# Side-chain swaps in a minibinder against a Streptomyces helix-turn-helix protein

A phenylalanine near the target's C-terminus stood out at the binding site, forming a hydrophobic patch with the isoleucine beside it on the same helix. The target was a helix-turn-helix domain-containing protein from Streptomyces, and the binder was a 63-residue miniprotein that faced it with two helices. All structures and outcomes described here were computed by structure prediction, and binding was never measured.

Target sequence: MNVRADVVALIRDGLSDRAIARELGVSRRTAGTIRRAVGAPSTRAIYALTPDQMWDRYAQPTYTGGHMDWTGPTNHSGVPIVKSCHVTYSARGMAFRRRYGRDPVGYVRAACDRKGCVAEEHVADAPMRAELNAQYNAIFGGAR

Starting binder: SIPEHEATFERIIRQYKRLIAKAMMAGDYVLAEHHSDFMGLLQEEYRKKMPLVIAEDRRRRGQ

Each mutant carried one swap in the binder and was compared with the baseline, meaning the best design up to that point.

Mutant 1. Tyr46Ser replaced a helix 2 tyrosine that rested against the target's Ile139 and Phe140. The mutant came out far behind the starting design in the prediction. It could not be placed on the target with confidence, so there were no new contacts to read. Serine is small and polar, and it probably left bare the hydrophobic surface that the ring had covered.

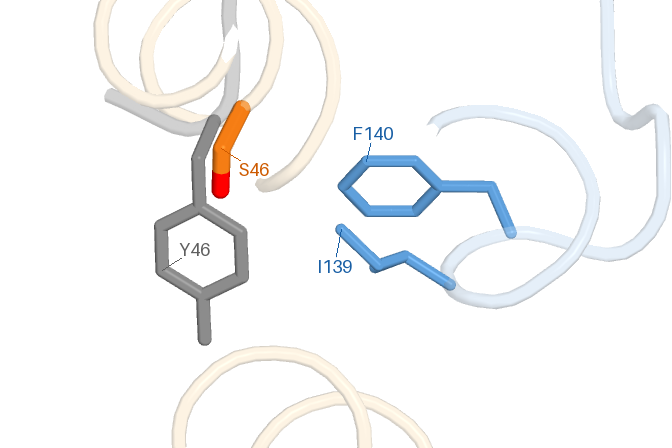
Tyr46Ser beside target Ile139 and Phe140, with the old side chain in gray, the new one in orange and target residues in blue. These views use one predicted model apiece and draw its polar contacts as dashes; the description keeps to bonds found in a majority of the models.

Mutant 2. Thr8Leu changed a helix 1 residue that touched target Ile139. The prediction put it far behind the baseline, again without a reliable binding arrangement. Leucine might seem a natural partner for isoleucine, but it is larger than threonine and branches farther from the backbone. It may not have fitted the space, though no contacts were available to confirm this.

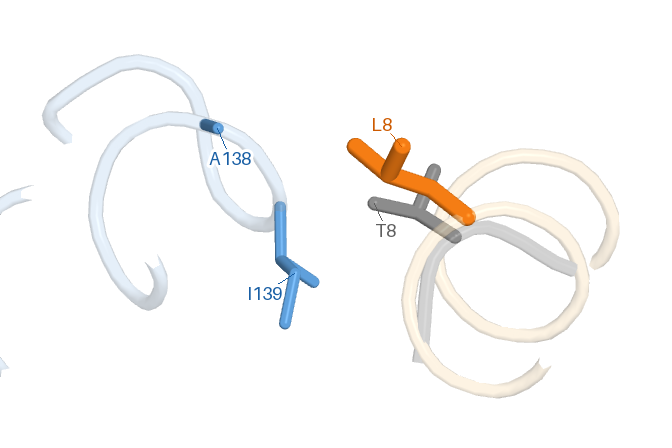
Thr8Leu with target Ala138 and Ile139.

Mutant 3. Ile12Thr, one turn farther along helix 1, altered a side chain lying against target Gln135 and Ile139. This mutant came out behind, and its position on the target was uncertain. Threonine keeps the branching of isoleucine but is shorter and more polar, so poorer hydrophobic cover of Ile139 was a plausible cause.

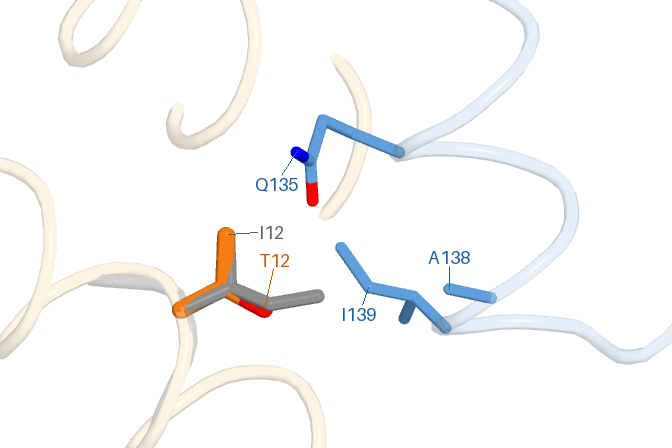
Ile12Thr with target Gln135, Ala138 and Ile139.

Mutant 4. Glu33Ala shortened a helix 2 glutamate that only grazed target Arg99. It came out far ahead in the prediction and became the baseline. The alanine made only slight contact with target Arg99 and Tyr100, too little to explain so large a gain. Alanine favors helices, and it may also have helped to remove a long, charged side chain that formed no steady salt bridge.

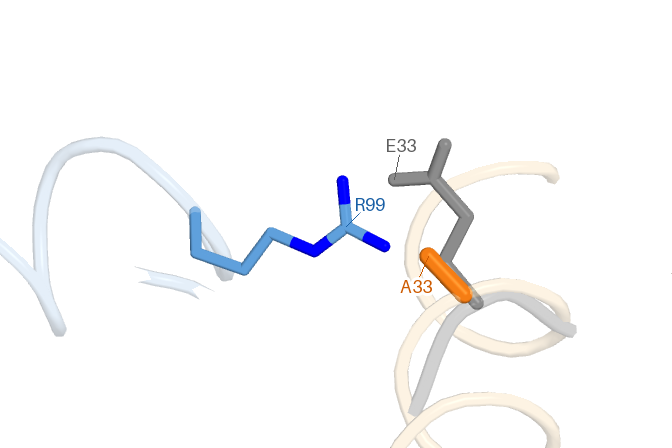
Glu33Ala next to target Arg99.

Mutant 5. Asp37Thr, made with Ala33 in place, replaced a helix 2 aspartate that formed a salt bridge with target Arg99, hydrogen-bonded to Tyr100 and lay against Tyr100 and Glu121. The mutant fell behind the baseline. Threonine hydrogen-bonded to Arg99, as did the backbone of binder Ala33, but the charge pairing and the bond to Tyr100 were gone. Some packing along the target's C-terminal helix also shifted. Neutral hydrogen bonds apparently could not stand in for the carboxylate.

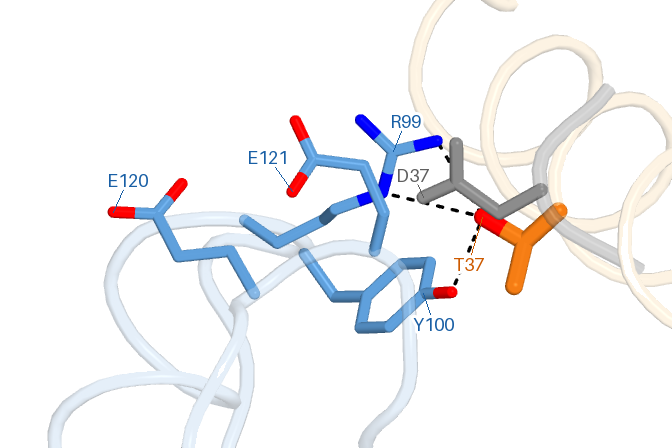
Asp37Thr among target Arg99, Tyr100, Glu120 and Glu121.

Mutant 6. Glu45Asp took one methylene out of a helix 2 glutamate that was paired with target Arg144. In the prediction it came out behind. The aspartate touched target Tyr136 and made no salt bridge, and among other shifts binder Phe38 lost target Gln135 and binder Leu42 lost target Ile139. The shorter acid probably could not reach the arginine and offered little in exchange.

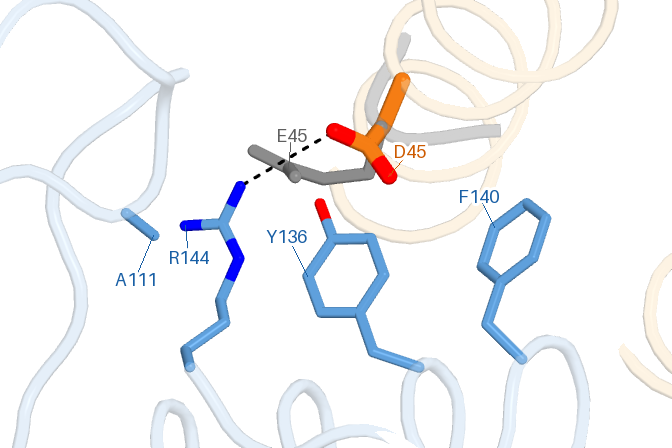
Glu45Asp with target Ala111, Tyr136, Phe140 and Arg144.

Mutant 7. Glu45Trp put a large aromatic group in place of the same glutamate, the partner of target Arg144. The result was about level with the baseline, and the swap was not kept. Tryptophan lay against target Tyr136 and Phe140, while binder Phe38 and Leu42 lost the same contacts as in the aspartate mutant. The broader aromatic packing may have roughly repaid the loss of the salt bridge.

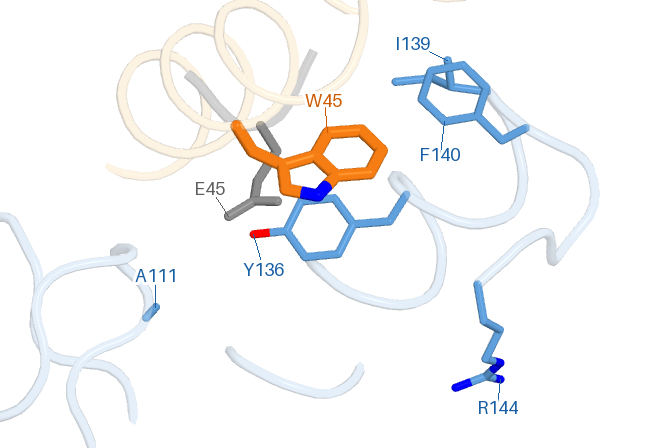
Glu45Trp with target Tyr136, Ile139, Phe140 and Arg144.

Mutant 8. Val30Tyr enlarged a residue near the start of helix 2 that touched target Tyr100. The prediction placed it far ahead, and Tyr30 joined Ala33 in the baseline. The new ring spread across target Arg99, Tyr100 and Gly101, where a helix gives way to a loop, although binder Lys48 lost its packing against target Asp113. Helix ends expose polar backbone groups, which a side chain with some polar character probably suited better than valine did.

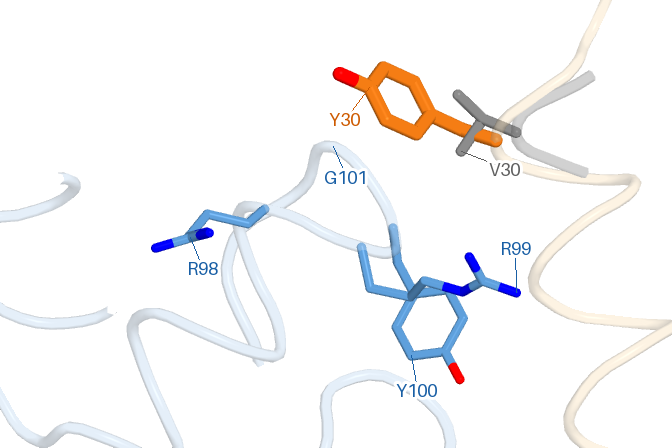
Val30Tyr beside target Arg98, Arg99, Tyr100 and Gly101.

Mutant 9. Glu45Arg reversed the charge of a residue that, in this baseline, touched target Tyr136 and formed a salt bridge with Arg144. It came out ahead and was carried forward with Tyr30 and Ala33. The arginine lay along target Leu132 and Tyr136 and hydrogen-bonded to Asn133 and the backbone of Ala111. Nearby, binder Leu41 gained contact with target Cys112, while binder Leu42 lost Leu132. Arginine likely did well by combining a long stem for packing with a tip that donates hydrogen bonds, linking a target helix to a neighboring loop.

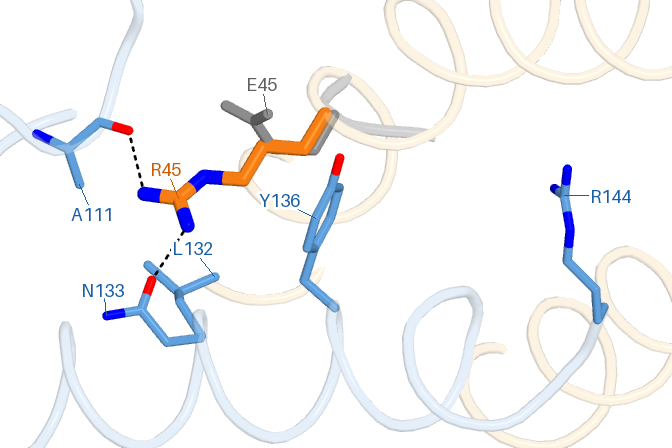
Glu45Arg with target Ala111, Leu132, Asn133, Tyr136 and Arg144.

Mutant 10. Asp37Gln substituted a longer, neutral amide for the aspartate that bonded to target Arg99 and Tyr100 and touched Glu121. This mutant landed far behind in the prediction. Glutamine rested against Arg99 and Glu121 with neither the salt bridge nor the hydrogen bond, and binder Leu41 lost target Cys112. Taken with the threonine result, this suggested that the position depended on a short, negatively charged side chain.

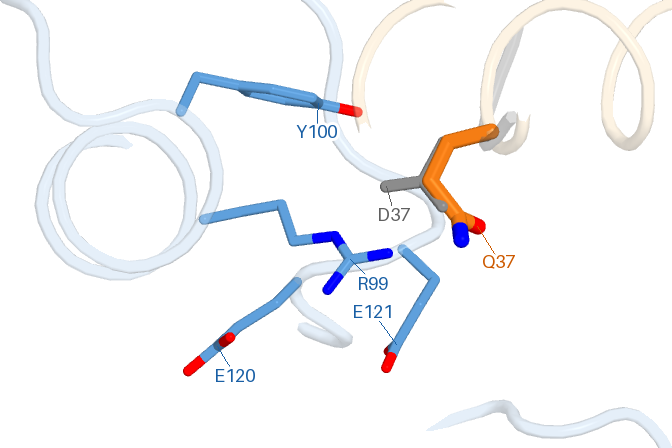
Asp37Gln among target Arg99, Tyr100, Glu120 and Glu121.

Mutant 11. Phe38Leu reduced a helix 2 side chain that spanned target Met128, Glu131, Leu132 and Gln135. It came out about even, and the baseline stood. Leucine reached only Met128 and Glu131, but contacts appeared elsewhere, including a hydrogen bond from binder His34 to target Arg102. Either these adjustments compensated, or the ring contributed less than its broad footprint implied.

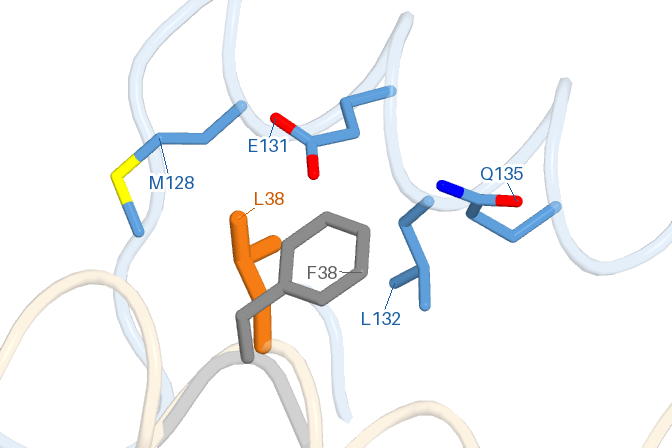
Phe38Leu facing target Met128, Glu131, Leu132 and Gln135.

Mutant 12. Tyr30His exchanged the ring covering target Arg99, Tyr100 and Gly101 for a smaller one. The prediction was essentially unchanged, so tyrosine stayed. Histidine remained against Tyr100 and Gly101 and hydrogen-bonded to the backbone of Arg99 and Gly101. A smaller polar ring seemed to suit this helix end about equally well, perhaps trading some surface for hydrogen bonds.

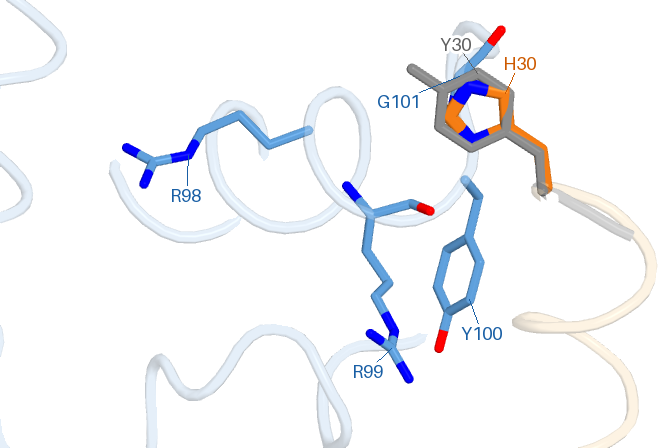
Tyr30His beside target Arg98, Arg99, Tyr100 and Gly101.

Mutant 13. Tyr16Gln changed a helix 1 tyrosine that had hydrogen-bonded to target Glu131 in the starting design but now only brushed Glu131 and Gln135. The mutant finished level with the baseline and was not adopted. Glutamine made no lasting contact with the target, while binder His34 gained a hydrogen bond to target Arg102. Position 16 appeared to sit at the margin of this interface, with little to lose.

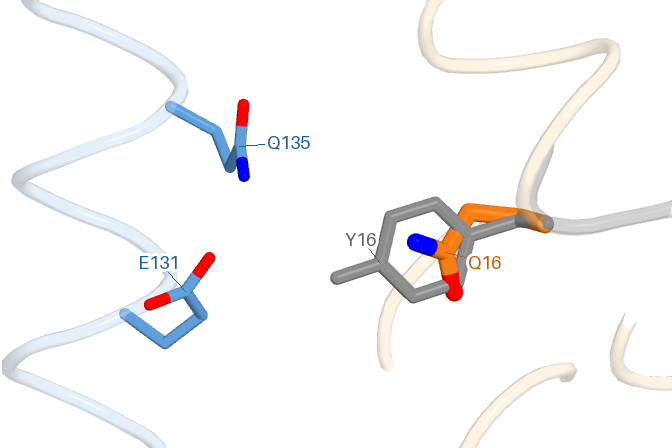
Tyr16Gln near target Glu131 and Gln135.

Mutant 14. Tyr30Asn put a small amide in place of the ring that lay over target Arg99, Tyr100 and Gly101. It came out neither ahead nor behind, and Tyr30 was retained. Asparagine touched only Tyr100, just as the original valine had, so the wider reach of tyrosine could not by itself explain the earlier gain. Tyrosine, histidine and asparagine all carry a polar group and lack valine's branch next to the backbone, and either feature might have mattered.

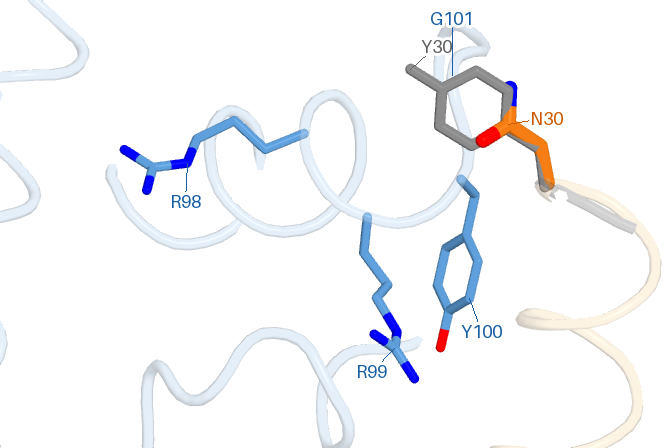
Tyr30Asn beside target Arg98, Arg99, Tyr100 and Gly101.

Mutant 15. Lys49Arg altered a helix 2 lysine that leaned on target Tyr136 and Phe140. The prediction rated the two versions about the same, leaving lysine in the baseline. Arginine touched the same aromatic residues. Both side chains are long and positively charged, which probably made them interchangeable against these rings.

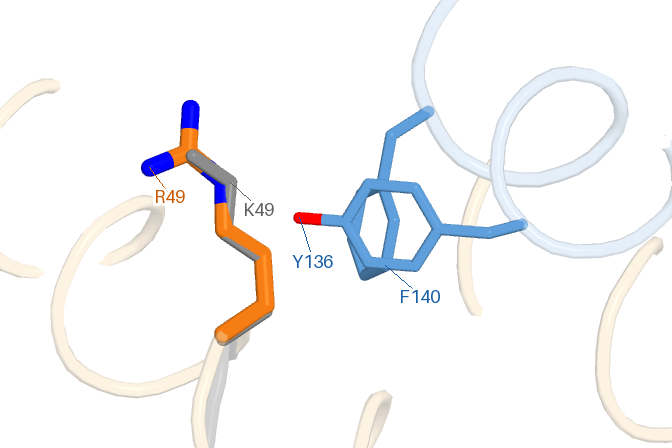
Lys49Arg with target Tyr136 and Phe140.

Mutant 16. Phe38Gln introduced a polar side chain where the ring met target Met128, Glu131, Leu132 and Gln135. It came out roughly level and was not carried forward. Glutamine touched Met128 and Glu131 and hydrogen-bonded to the Met128 backbone. Binder His34 also bonded to Glu131, and binder Leu42 regained Leu132. As with leucine, neighboring residues may have made up for the missing ring.

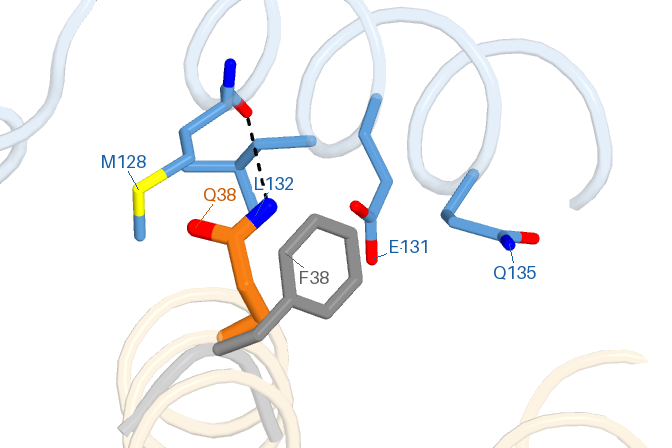
Phe38Gln facing target Met128, Glu131, Leu132 and Gln135.

Mutant 17. Asp37Lys reversed the charge of the aspartate that paired with target Arg99, hydrogen-bonded to Tyr100 and lay against Glu121. The prediction left it far behind the baseline. Lysine kept only the contact with Glu121. Binder His34 also came away from Tyr100, and binder Ile12 and Phe38 from target Gln135. Losing the carboxylate was the likely cause, possibly compounded by a positive charge near Arg99.

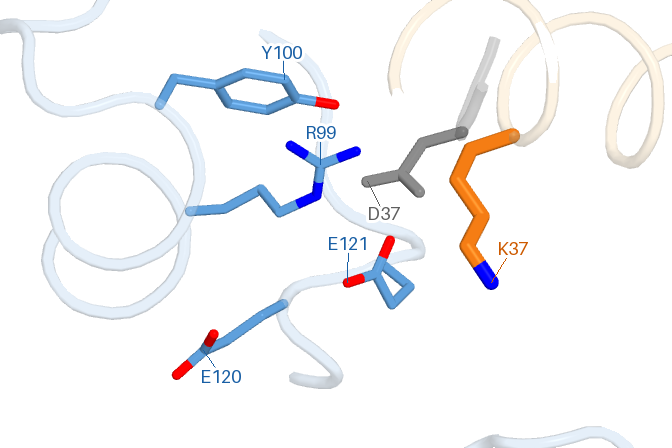
Asp37Lys among target Arg99, Tyr100, Glu120 and Glu121.

The best design overall was mutant 9, which carried Val30Tyr + Glu33Ala + Glu45Arg. It came out far ahead of the starting binder, and its interface was predicted with confidence.

Final binder: SIPEHEATFERIIRQYKRLIAKAMMAGDYYLAAHHSDFMGLLQERYRKKMPLVIAEDRRRRGQ

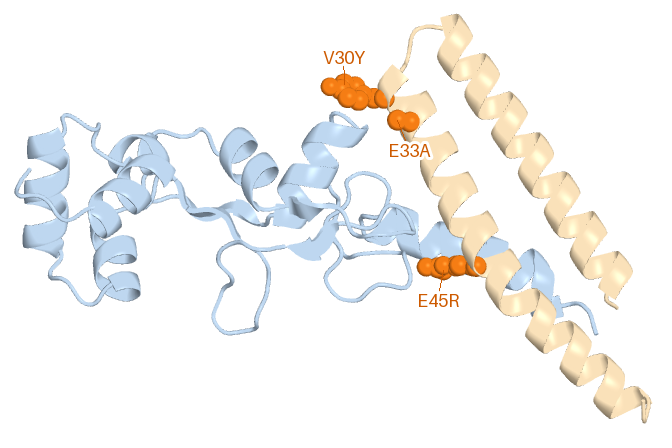
The whole final complex, with the target in pale blue, the binder in pale orange and the side chains changed by Val30Tyr + Glu33Ala + Glu45Arg as orange spheres.

The predictions favored a binder that covered the target's Ile139 and Phe140 closely. Binder Tyr46, Ile12 and Thr8 all mattered there, with His5, Phe9, Leu42, Lys49, Met50 and Val53 completing the modelled cover. They also favored aspartate at binder position 37, engaging target Arg99 and Tyr100. Near it, alanine was preferred to glutamate at 33, and tyrosine to valine at 30, where histidine and asparagine served about as well as tyrosine. At 45 the best side chain tried was arginine, long enough to pack against target Leu132 and Tyr136 while bonding to Ala111 and Asn133.

Binder positions 16, 38 and 49 tolerated the swaps tried and looked like the places with the most freedom. The changes that the predictions argued against were a smaller, polar residue at 12 or 46, the bulkier leucine at 8, a shortened acid at 45, and a neutral or positive side chain at 37.